# Reading a nanobody interface, swap by swap

The target is a nuclear transport factor 2 family protein from Puia sp.

Target sequence: MTNISDIEIRRDAEQLVLDLLSAINEKDFATAREFVWDNFTFEGVLGRRDGADAYFADLPGMNMNYSVLQSFARGLDVCVLSNLRIGDKKEIFCCSWYKLRQGKIASLRVLFDPRPLLAN

Starting nanobody, numbered sequentially along the chain: EVQLVESGGGLVEAGGSLRLSCVASGLTNDNYPGAWFRQVPGQEREFVSHITGAGGSTYYADSVKGRFTISRDNAKNAMYLQMNELKPDDTAVYYCAASAFPFADPGYSRLYAFWGQGTQVTVSS

Co-folded model of the target and the binder:
């Protein structure tokens, strides 16, 4: 018999992450904030944030938009491939790795090419 | 076009205070992380201070901790550096800078895509 719990966990995790990205795109940061733990951690290429409040403090001013290209889930790990636009800048192709714990997102690690954002 | 313009530099006696201002244009809808660097002729630019886009976290070089305070007013697209207890060693051209990426961590000058033209601070003994 196929492990139905693994399938349900995968779908729940993936959908929670996609709902987070939808909330951010809609600028509904109050809803987005509820999808992550208070001790959520962010690790990006150019910096990190410890704590959900530290991460979400900067989001409203960034005018971010995620165009999701594909997502994959295995258990409590979700990978999202997206084009990310910040303000009126060019889109950046991002690979985002979310880890969930007990029904909320515990961490995000992001990979992208930072050279377009660096000074000459 | 993004432009950063510093003001508030000048001549001050040791122990005195100055407040530098940096006003941005062309960044109107994005609260980018900001920083101050300084440079003495013949030396590389030195990191002074960094503030996150929303202003929730601040960072300082060890040489200025406790004496300098970075702040911002996003409604005015402005960033400030309050410099207290100034020393002759603080004499430099001060540059404001902004990162193109909202989650940039402080200190590495290549992380800042936008720079001002500089304002001179001279601290006399």
């Amino acid at each position: 018999m196929t492990n139905i719990s693994d399938i349900e966990i995968r779908r729940d995790a993936e959908q929670l992450v996609l709902d987070l990205l939808s909330a951010i795109n809609e600028k509904d940061f109050a809803t987005a904030r509820e999808f992550v733990w208070d001790n959520f951690t962010f690790e990006g290429v150019l910096g990190r944030r410890d704590g959900a409040d530290a991460y979400f403090a900067d989001l409203p001013g960034m005018n971010m938009n995620y165009s999701v290209l594909q997502s994959f889930a295995r258990g409590l790990d979700v990978c999202v491939l997206s084009n990310l636009r910040i303000g009126d800048k060019k889109e950046i192709f991002c690979c985002s790795w979310y880890k969930l714990r007990q029904g909320k997102i515990a961490s995000l690690r992001v990979l992208f090419d930072p050279r377009p954002l660096l000074a000459n | 076009e993004v432009q950063l313009v510093e003001s508030g530099g000048g001549l001050v006696e040791a122990g005195g205070s100055l407040r530098l201002s940096c006003v941005a244009s062309g960044l109107t809808n994005d609260n980018y992380p900001g920083a101050w660097f300084r440079q003495v002729p013949g030396q590389e630019r030195e990191f002074v201070s960094h503030i996150t886009g929303a202003g929730g976290s601040t960072y300082y070089a060890d040489s200025v901790k406790g004496r300098f305070t970075i702040s911002r007013d996003n409604a005015k697209n402005a960033m400030y550096l309050q410099m207290n207890e100034l020393k002759p060693d603080d004499t430099a051209v001060y540059y404001c800078a902004a990162s193109a990426f909202p989650f940039a961590d402080p200190g590495y000058s290549r992380l800042y895509a936008f720079w001002g033209q500089g304002t001179q601070v001279t601290v006399s003994s």

The structures and binding effects described here come from prediction rather than measurement.

## CDR1 beside the target's Lys89

What does Tyr32Asp do in the binder's CDR1 loop? Predicted affinity falls, so the starting design remains the parent, the best design so far, on which each trial is built. Tyr32 only grazes the target's Lys89. An aspartate could in principle pair with that lysine, but the variant cannot be placed confidently on the target. The ring may help shape the loop, though its light contact does not explain the loss.

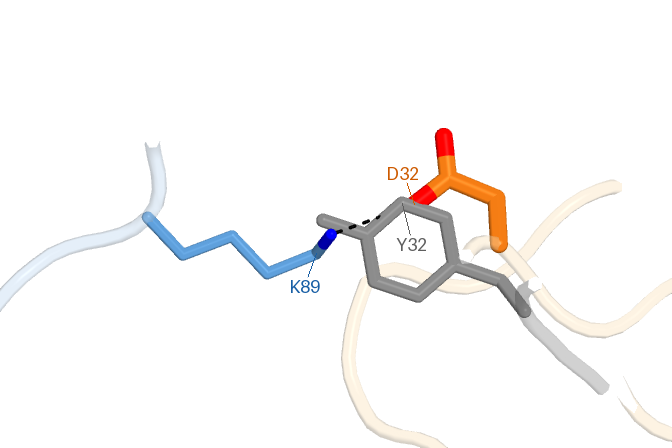
Tyr32Asp beside the target's Lys89, with the old side chain gray, the new one orange and the target residue blue. Throughout, dashed lines are the polar contacts of just the one model drawn; some don't hold up in repeat predictions, and the text doesn't count them.

## CDR3 and the target's hydrophobic surface

How does the binder respond to Phe103Asp + Asp105Met in CDR3? It is expected to be a much weaker binder, and the parent stays. Phe103 nestles among the target's Phe42, Arg49, Tyr55, Leu59 and Met62. Binder Asp105 forms a salt bridge with target Arg49, rests against Gly47 and hydrogen bonds to the backbones of Leu46 and Arg48. No reliable pose emerges for the variant. Putting a charge in a largely oily site and removing a salt bridge could both be costly.

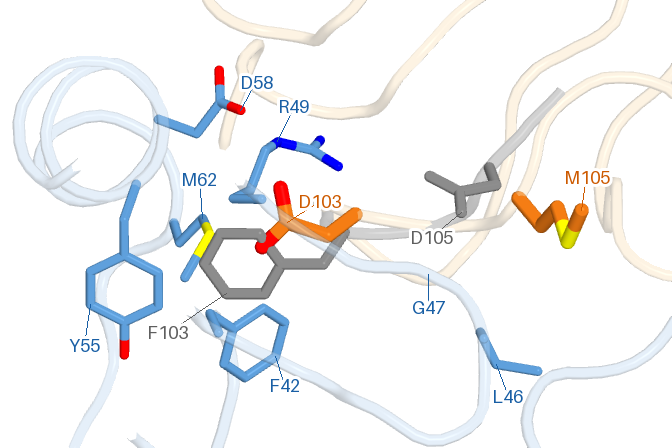
Phe103Asp + Asp105Met laid onto the parent's pose, with target residues including Phe42, Leu46, Arg49 and Tyr55.

What about Leu111Asp, further along CDR3? By the model, this design is far less likely to bind, and it is dropped. Leu111 lies against the target's Leu46, where the two leucines can shield each other from water. The aspartate's placement is uncertain, but this lone swap suggests that the site needs a hydrophobic side chain.

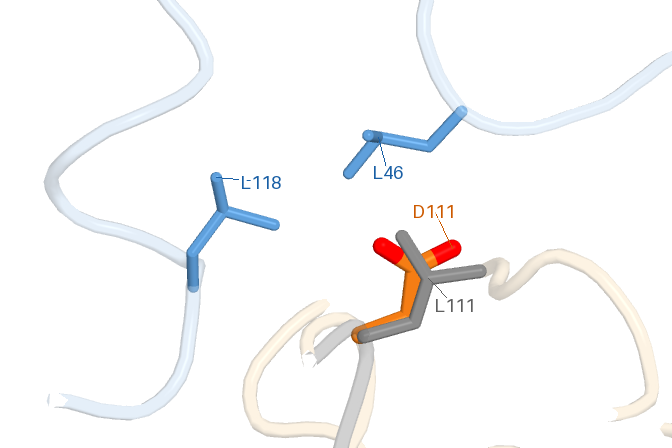
Leu111Asp laid onto the parent's pose, with the target's Leu46 and Leu118.

Suppose CDR3 takes Ala104Leu + Asp105Ser instead? Predicted affinity falls, and neither swap is kept. Ala104 only brushes the target's Leu46 and Arg49, and leucine may be too bulky there. Serine at 105 could retain a backbone hydrogen bond but has no charge for the salt bridge with target Arg49. Without a trustworthy pose, either explanation remains possible.

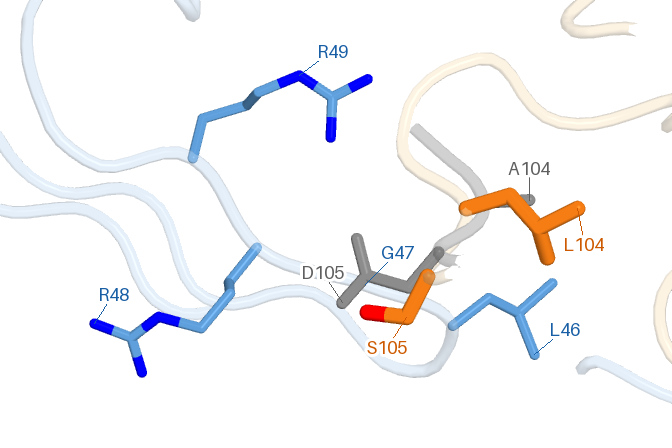
Ala104Leu + Asp105Ser with the target's Leu46, Gly47, Arg48 and Arg49.

Where does Pro102Tyr + Arg110Val, also in CDR3, lead? The result is expected to be a far weaker binder, so the parent stands. Pro102 sits against the target's Met62 and Ile86, and its backbone hydrogen bonds to Arg49. Binder Arg110 pairs backbone to backbone with target Ala119, which valine could in principle also do. Losing proline's compact, rigid ring may unsettle the loop, but the new contacts are unresolved and the swaps cannot be separated.

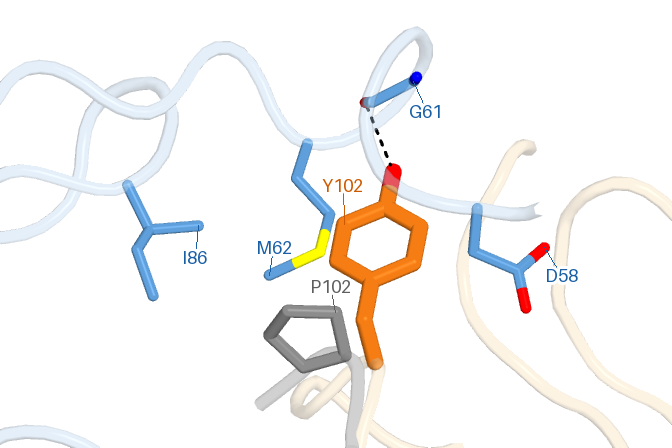
Pro102Tyr with the target's Asp58, Gly61, Met62 and Ile86.

## CDR2 near the target's Asp58, and the neighboring loops

What happens when CDR2 receives Thr52His? The design is less likely to bind, by the model, and is set aside. Thr52 makes only glancing contact with the target's Arg49 and Asp58. Histidine offers polar groups, but its ring may need more room than the site allows. There is no dependable pose to confirm this.

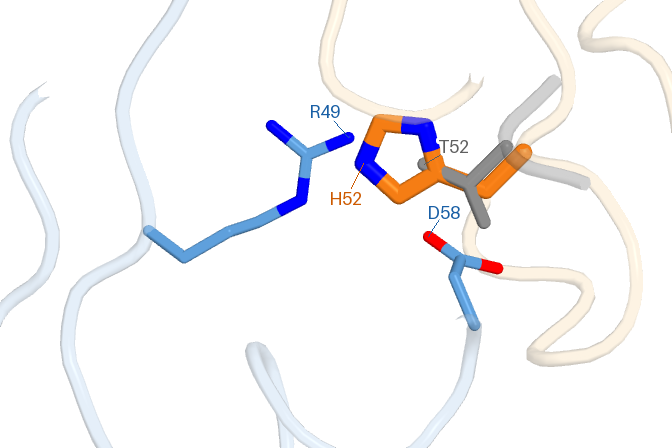
Thr52His with the target's Arg49 and Asp58.

Back in CDR3, how does Pro102Ile + Arg110Met fare? Predicted affinity falls sharply, leaving the parent in place. Isoleucine is hydrophobic enough to suit the target's Met62 and Ile86, and methionine still has the backbone atoms to bond with target Ala119, yet the binder finds no convincing position. Proline's shape may matter more than its oiliness, though both trials that remove it also remove Arg110.

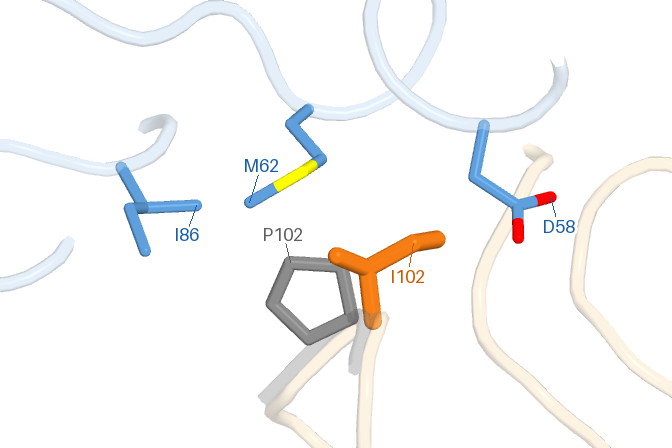
Pro102Ile with the target's Asp58, Met62 and Ile86.

What should we expect from Tyr32Arg + Tyr112Phe, spanning CDR1 and CDR3? The model makes binding much less likely, and the pair is discarded. In the parent, Tyr32 skims target Lys89 and Tyr112 skims target Ala119, while the variant's contacts are uncertain. Arginine could repel the lysine, but aspartate also fares poorly at 32, so loss of the tyrosine fits both trials better than charge does. The hydroxyl removed at 112 may matter too.

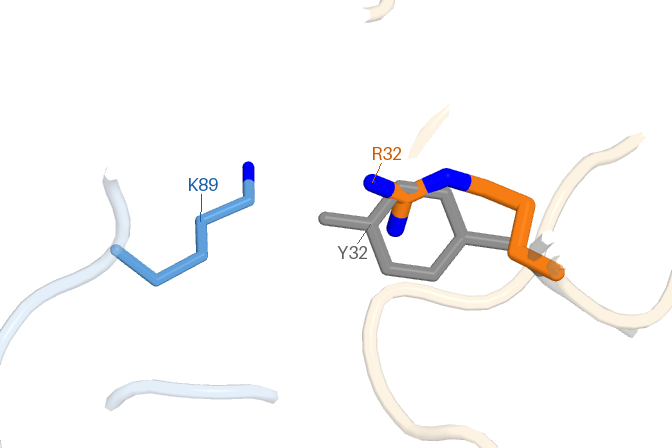
Tyr32Arg with the target's Lys89.

And Gly53Asp + Tyr112Trp, in CDR2 and CDR3? This design is expected to be a much weaker binder and goes no further. Gly53 lies just within reach of the target's Asp58, so an aspartate could bring like charges together. Tryptophan adds bulk where the binder only lightly meets target Ala119. The modelled pose is too uncertain to assign the cost to either.

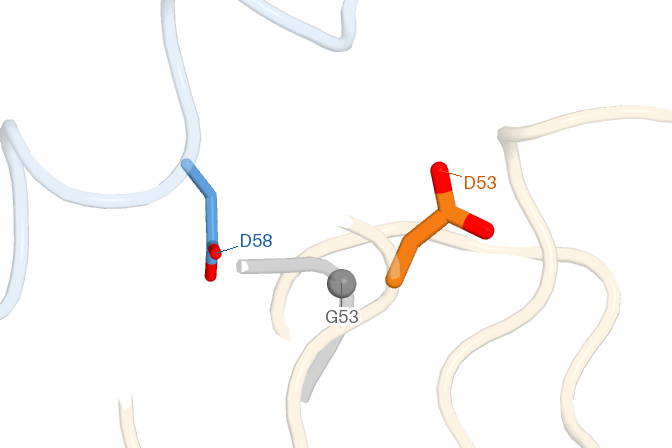
Gly53Asp with the target's Asp58.

What if CDR3 is trimmed by Phe103Ala + Asp105Gly? Predicted affinity drops steeply, and the parent is retained. Alanine cannot fill the ring's space beside the target's Phe42 and Tyr55, and glycine has no side chain to offer target Arg49. No clear binding mode remains. Since these swaps add neither charge nor bulk, the original side chains probably supply something important, singly or together.

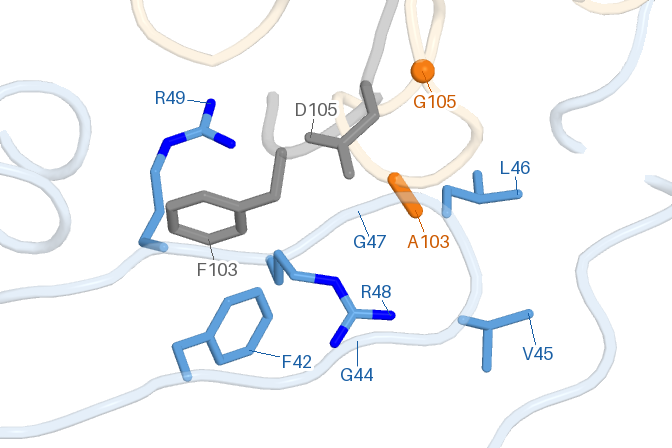
Phe103Ala + Asp105Gly laid onto the parent's pose, with target residues including Phe42, Leu46, Arg48 and Arg49.

How does CDR2 take Thr52Phe? The variant is expected to be a weaker binder, so threonine stays. Phenylalanine would bring a large nonpolar ring near the target's charged Arg49 and Asp58, although its actual placement is unsettled. Histidine and phenylalanine differ in polarity and both lose ground, which suggests a preference for threonine's small size or its hydroxyl.

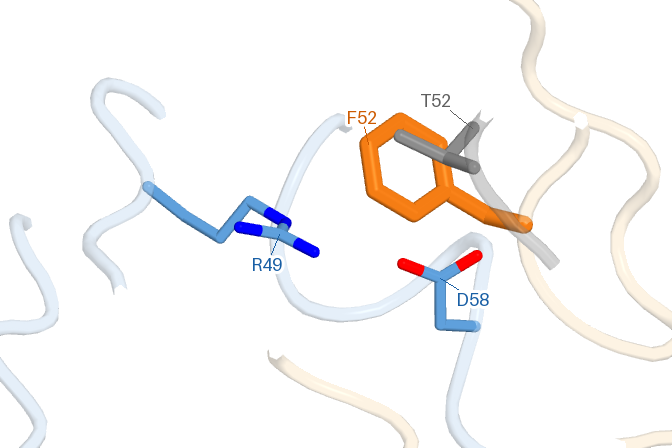
Thr52Phe with the target's Arg49 and Asp58.

What comes of Asn31Pro + Arg110Thr, in CDR1 and CDR3? Binding becomes less likely, by the model, and the parent is unchanged. Asn31 rests against target Gly61 and shares a backbone hydrogen bond with it, and binder Arg110 has a similar bond with target Ala119. Proline lacks an amide hydrogen and restricts the backbone, so it could disturb the Gly61 pairing. The pose is unreliable, however, and losing arginine may also contribute.

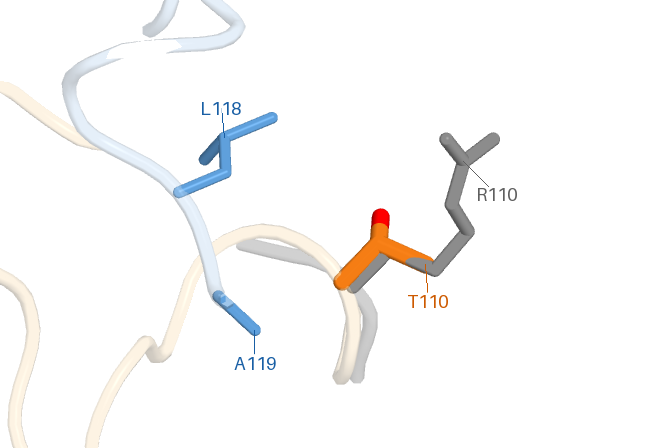
Arg110Thr with the target's Leu118 and Ala119.

What does Gly53Ser do on its own in CDR2? Predicted affinity rises, and this design becomes the parent. Serine settles against the target's Asp58, which glycine hardly reaches. Elsewhere, binder Pro33 gains contact with target Met62, binder Pro102 meets target Met64, and binder Phe103 trades target Met62 for Asp58. A small, neutral hydroxyl side chain plausibly suits this acidic neighbor better than the aspartate tried earlier.

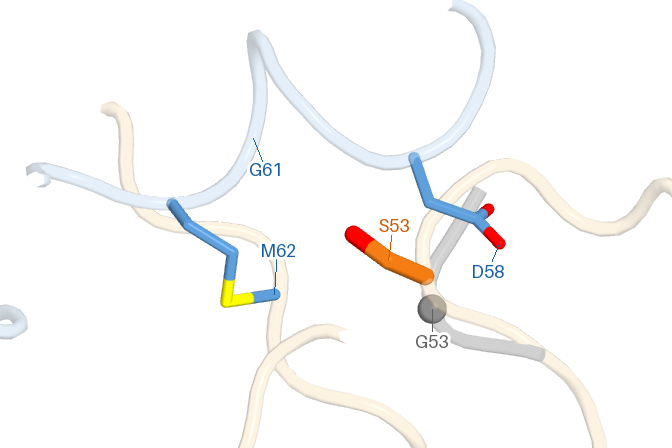
Gly53Ser with the target's Asp58, Gly61 and Met62.

With Ser53 in place, what follows from Ala54Gly + Phe101Val, in CDR2 and CDR3? The design is expected to be a much stronger binder, and both swaps carry forward. Gly54 gives up alanine's contact with target Ala57 but keeps the backbone hydrogen bond to Asp58. The parent's Phe101 touches the target's Leu46, Phe112, Pro114, Leu117 and Leu118, of which valine keeps Leu46 and Leu117.

Meanwhile, binder Pro102 reaches target Phe112, binder Phe103 regains target Met62 as Pro33 loses it, and binder Asp30 meets target Gly87. Smaller side chains may let the loops seat better, though neither swap can take the credit alone.

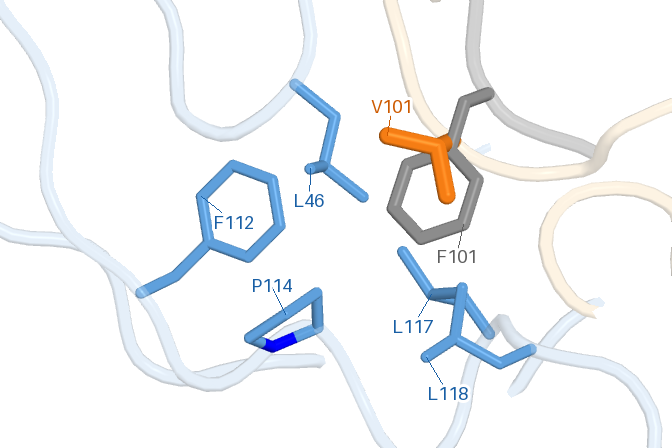
Phe101Val with the target's Leu46, Phe112, Pro114, Leu117 and Leu118.

## CDR1 between the target's Gly61 and Asp88

How does Asp30Glu + Asn31Thr in CDR1 compare with this parent? It is more likely to bind, by the model, and is adopted. Asp30 touches target Gly87 and hydrogen bonds to Asn63 and the backbone of Asp88. The longer Glu30 lies against target Met62 instead, still near the like charge of Asp88. Binder Thr31 keeps the backbone pairing with target Gly61 and adds a side-chain hydrogen bond to that backbone.

Binder Thr28 now takes up hydrogen bonds to target Asn63 and Asp88, while binder Thr52 loses a hydrogen bond to target Asp58 and Ser53 loses its bond to that residue's backbone. The rearranged CDR1 network may outweigh these losses, but the gain belongs to the pair.

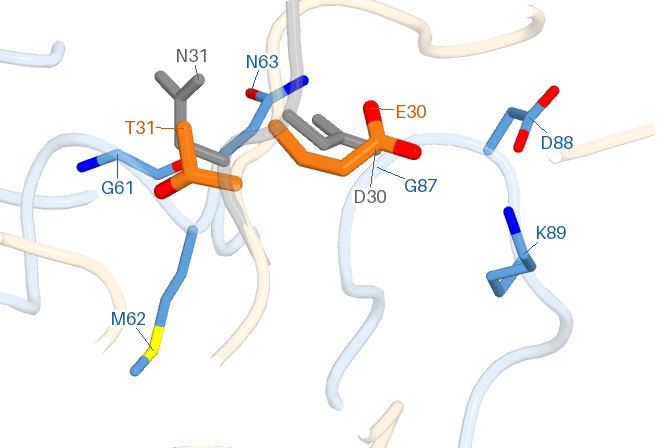
Asp30Glu + Asn31Thr with target residues including Gly61, Met62, Asn63 and Asp88.

## The whole interface

The best design overall carries Asp30Glu + Asn31Thr + Gly53Ser + Ala54Gly + Phe101Val and is expected to be a much stronger binder than the start, with a confidently modelled interface.

Final sequence: EVQLVESGGGLVEAGGSLRLSCVASGLTNETYPGAWFRQVPGQEREFVSHITSGGGSTYYADSVKGRFTISRDNAKNAMYLQMNELKPDDTAVYYCAASAVPFADPGYSRLYAFWGQGTQVTVSS

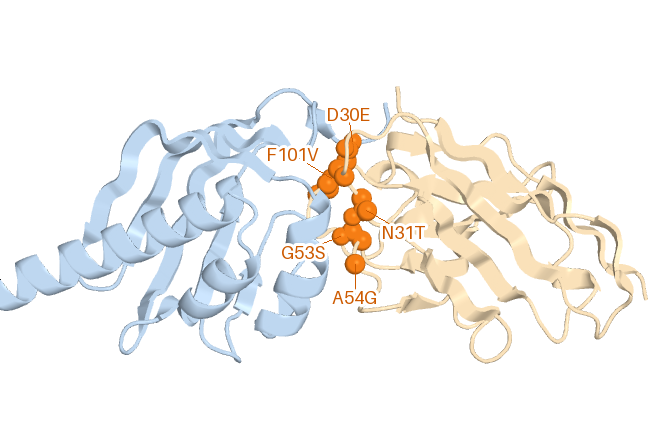
The final complex, with the target pale blue, the binder pale orange and side chains that differ from the start as orange spheres.

What does this target want from a binder? The predictions favor a CDR3 with aromatic Phe103 in the site around target Phe42 and Tyr55, acidic Asp105 facing target Arg49, and hydrophobic Leu111 against target Leu46. They also favor compact Val101 and keeping Pro102 and Arg110. Of these positions, only 111 is tested alone.

In CDR2, they favor small, neutral residues near target Asp58, namely Thr52, Ser53 and Gly54. In CDR1, they favor Glu30 against target Met62, with hydrogen bonds from Thr28 to target Asn63 and Asp88, from Thr31 to target Gly61, and from Tyr32 to target Lys89.

On the binder, the predictions argue against rings at 52, charged replacements for Tyr32 and an acid at 111. From paired swaps, they also discourage acids at 53 or 103, stripping the side chains from 103 and 105, and proline at 31.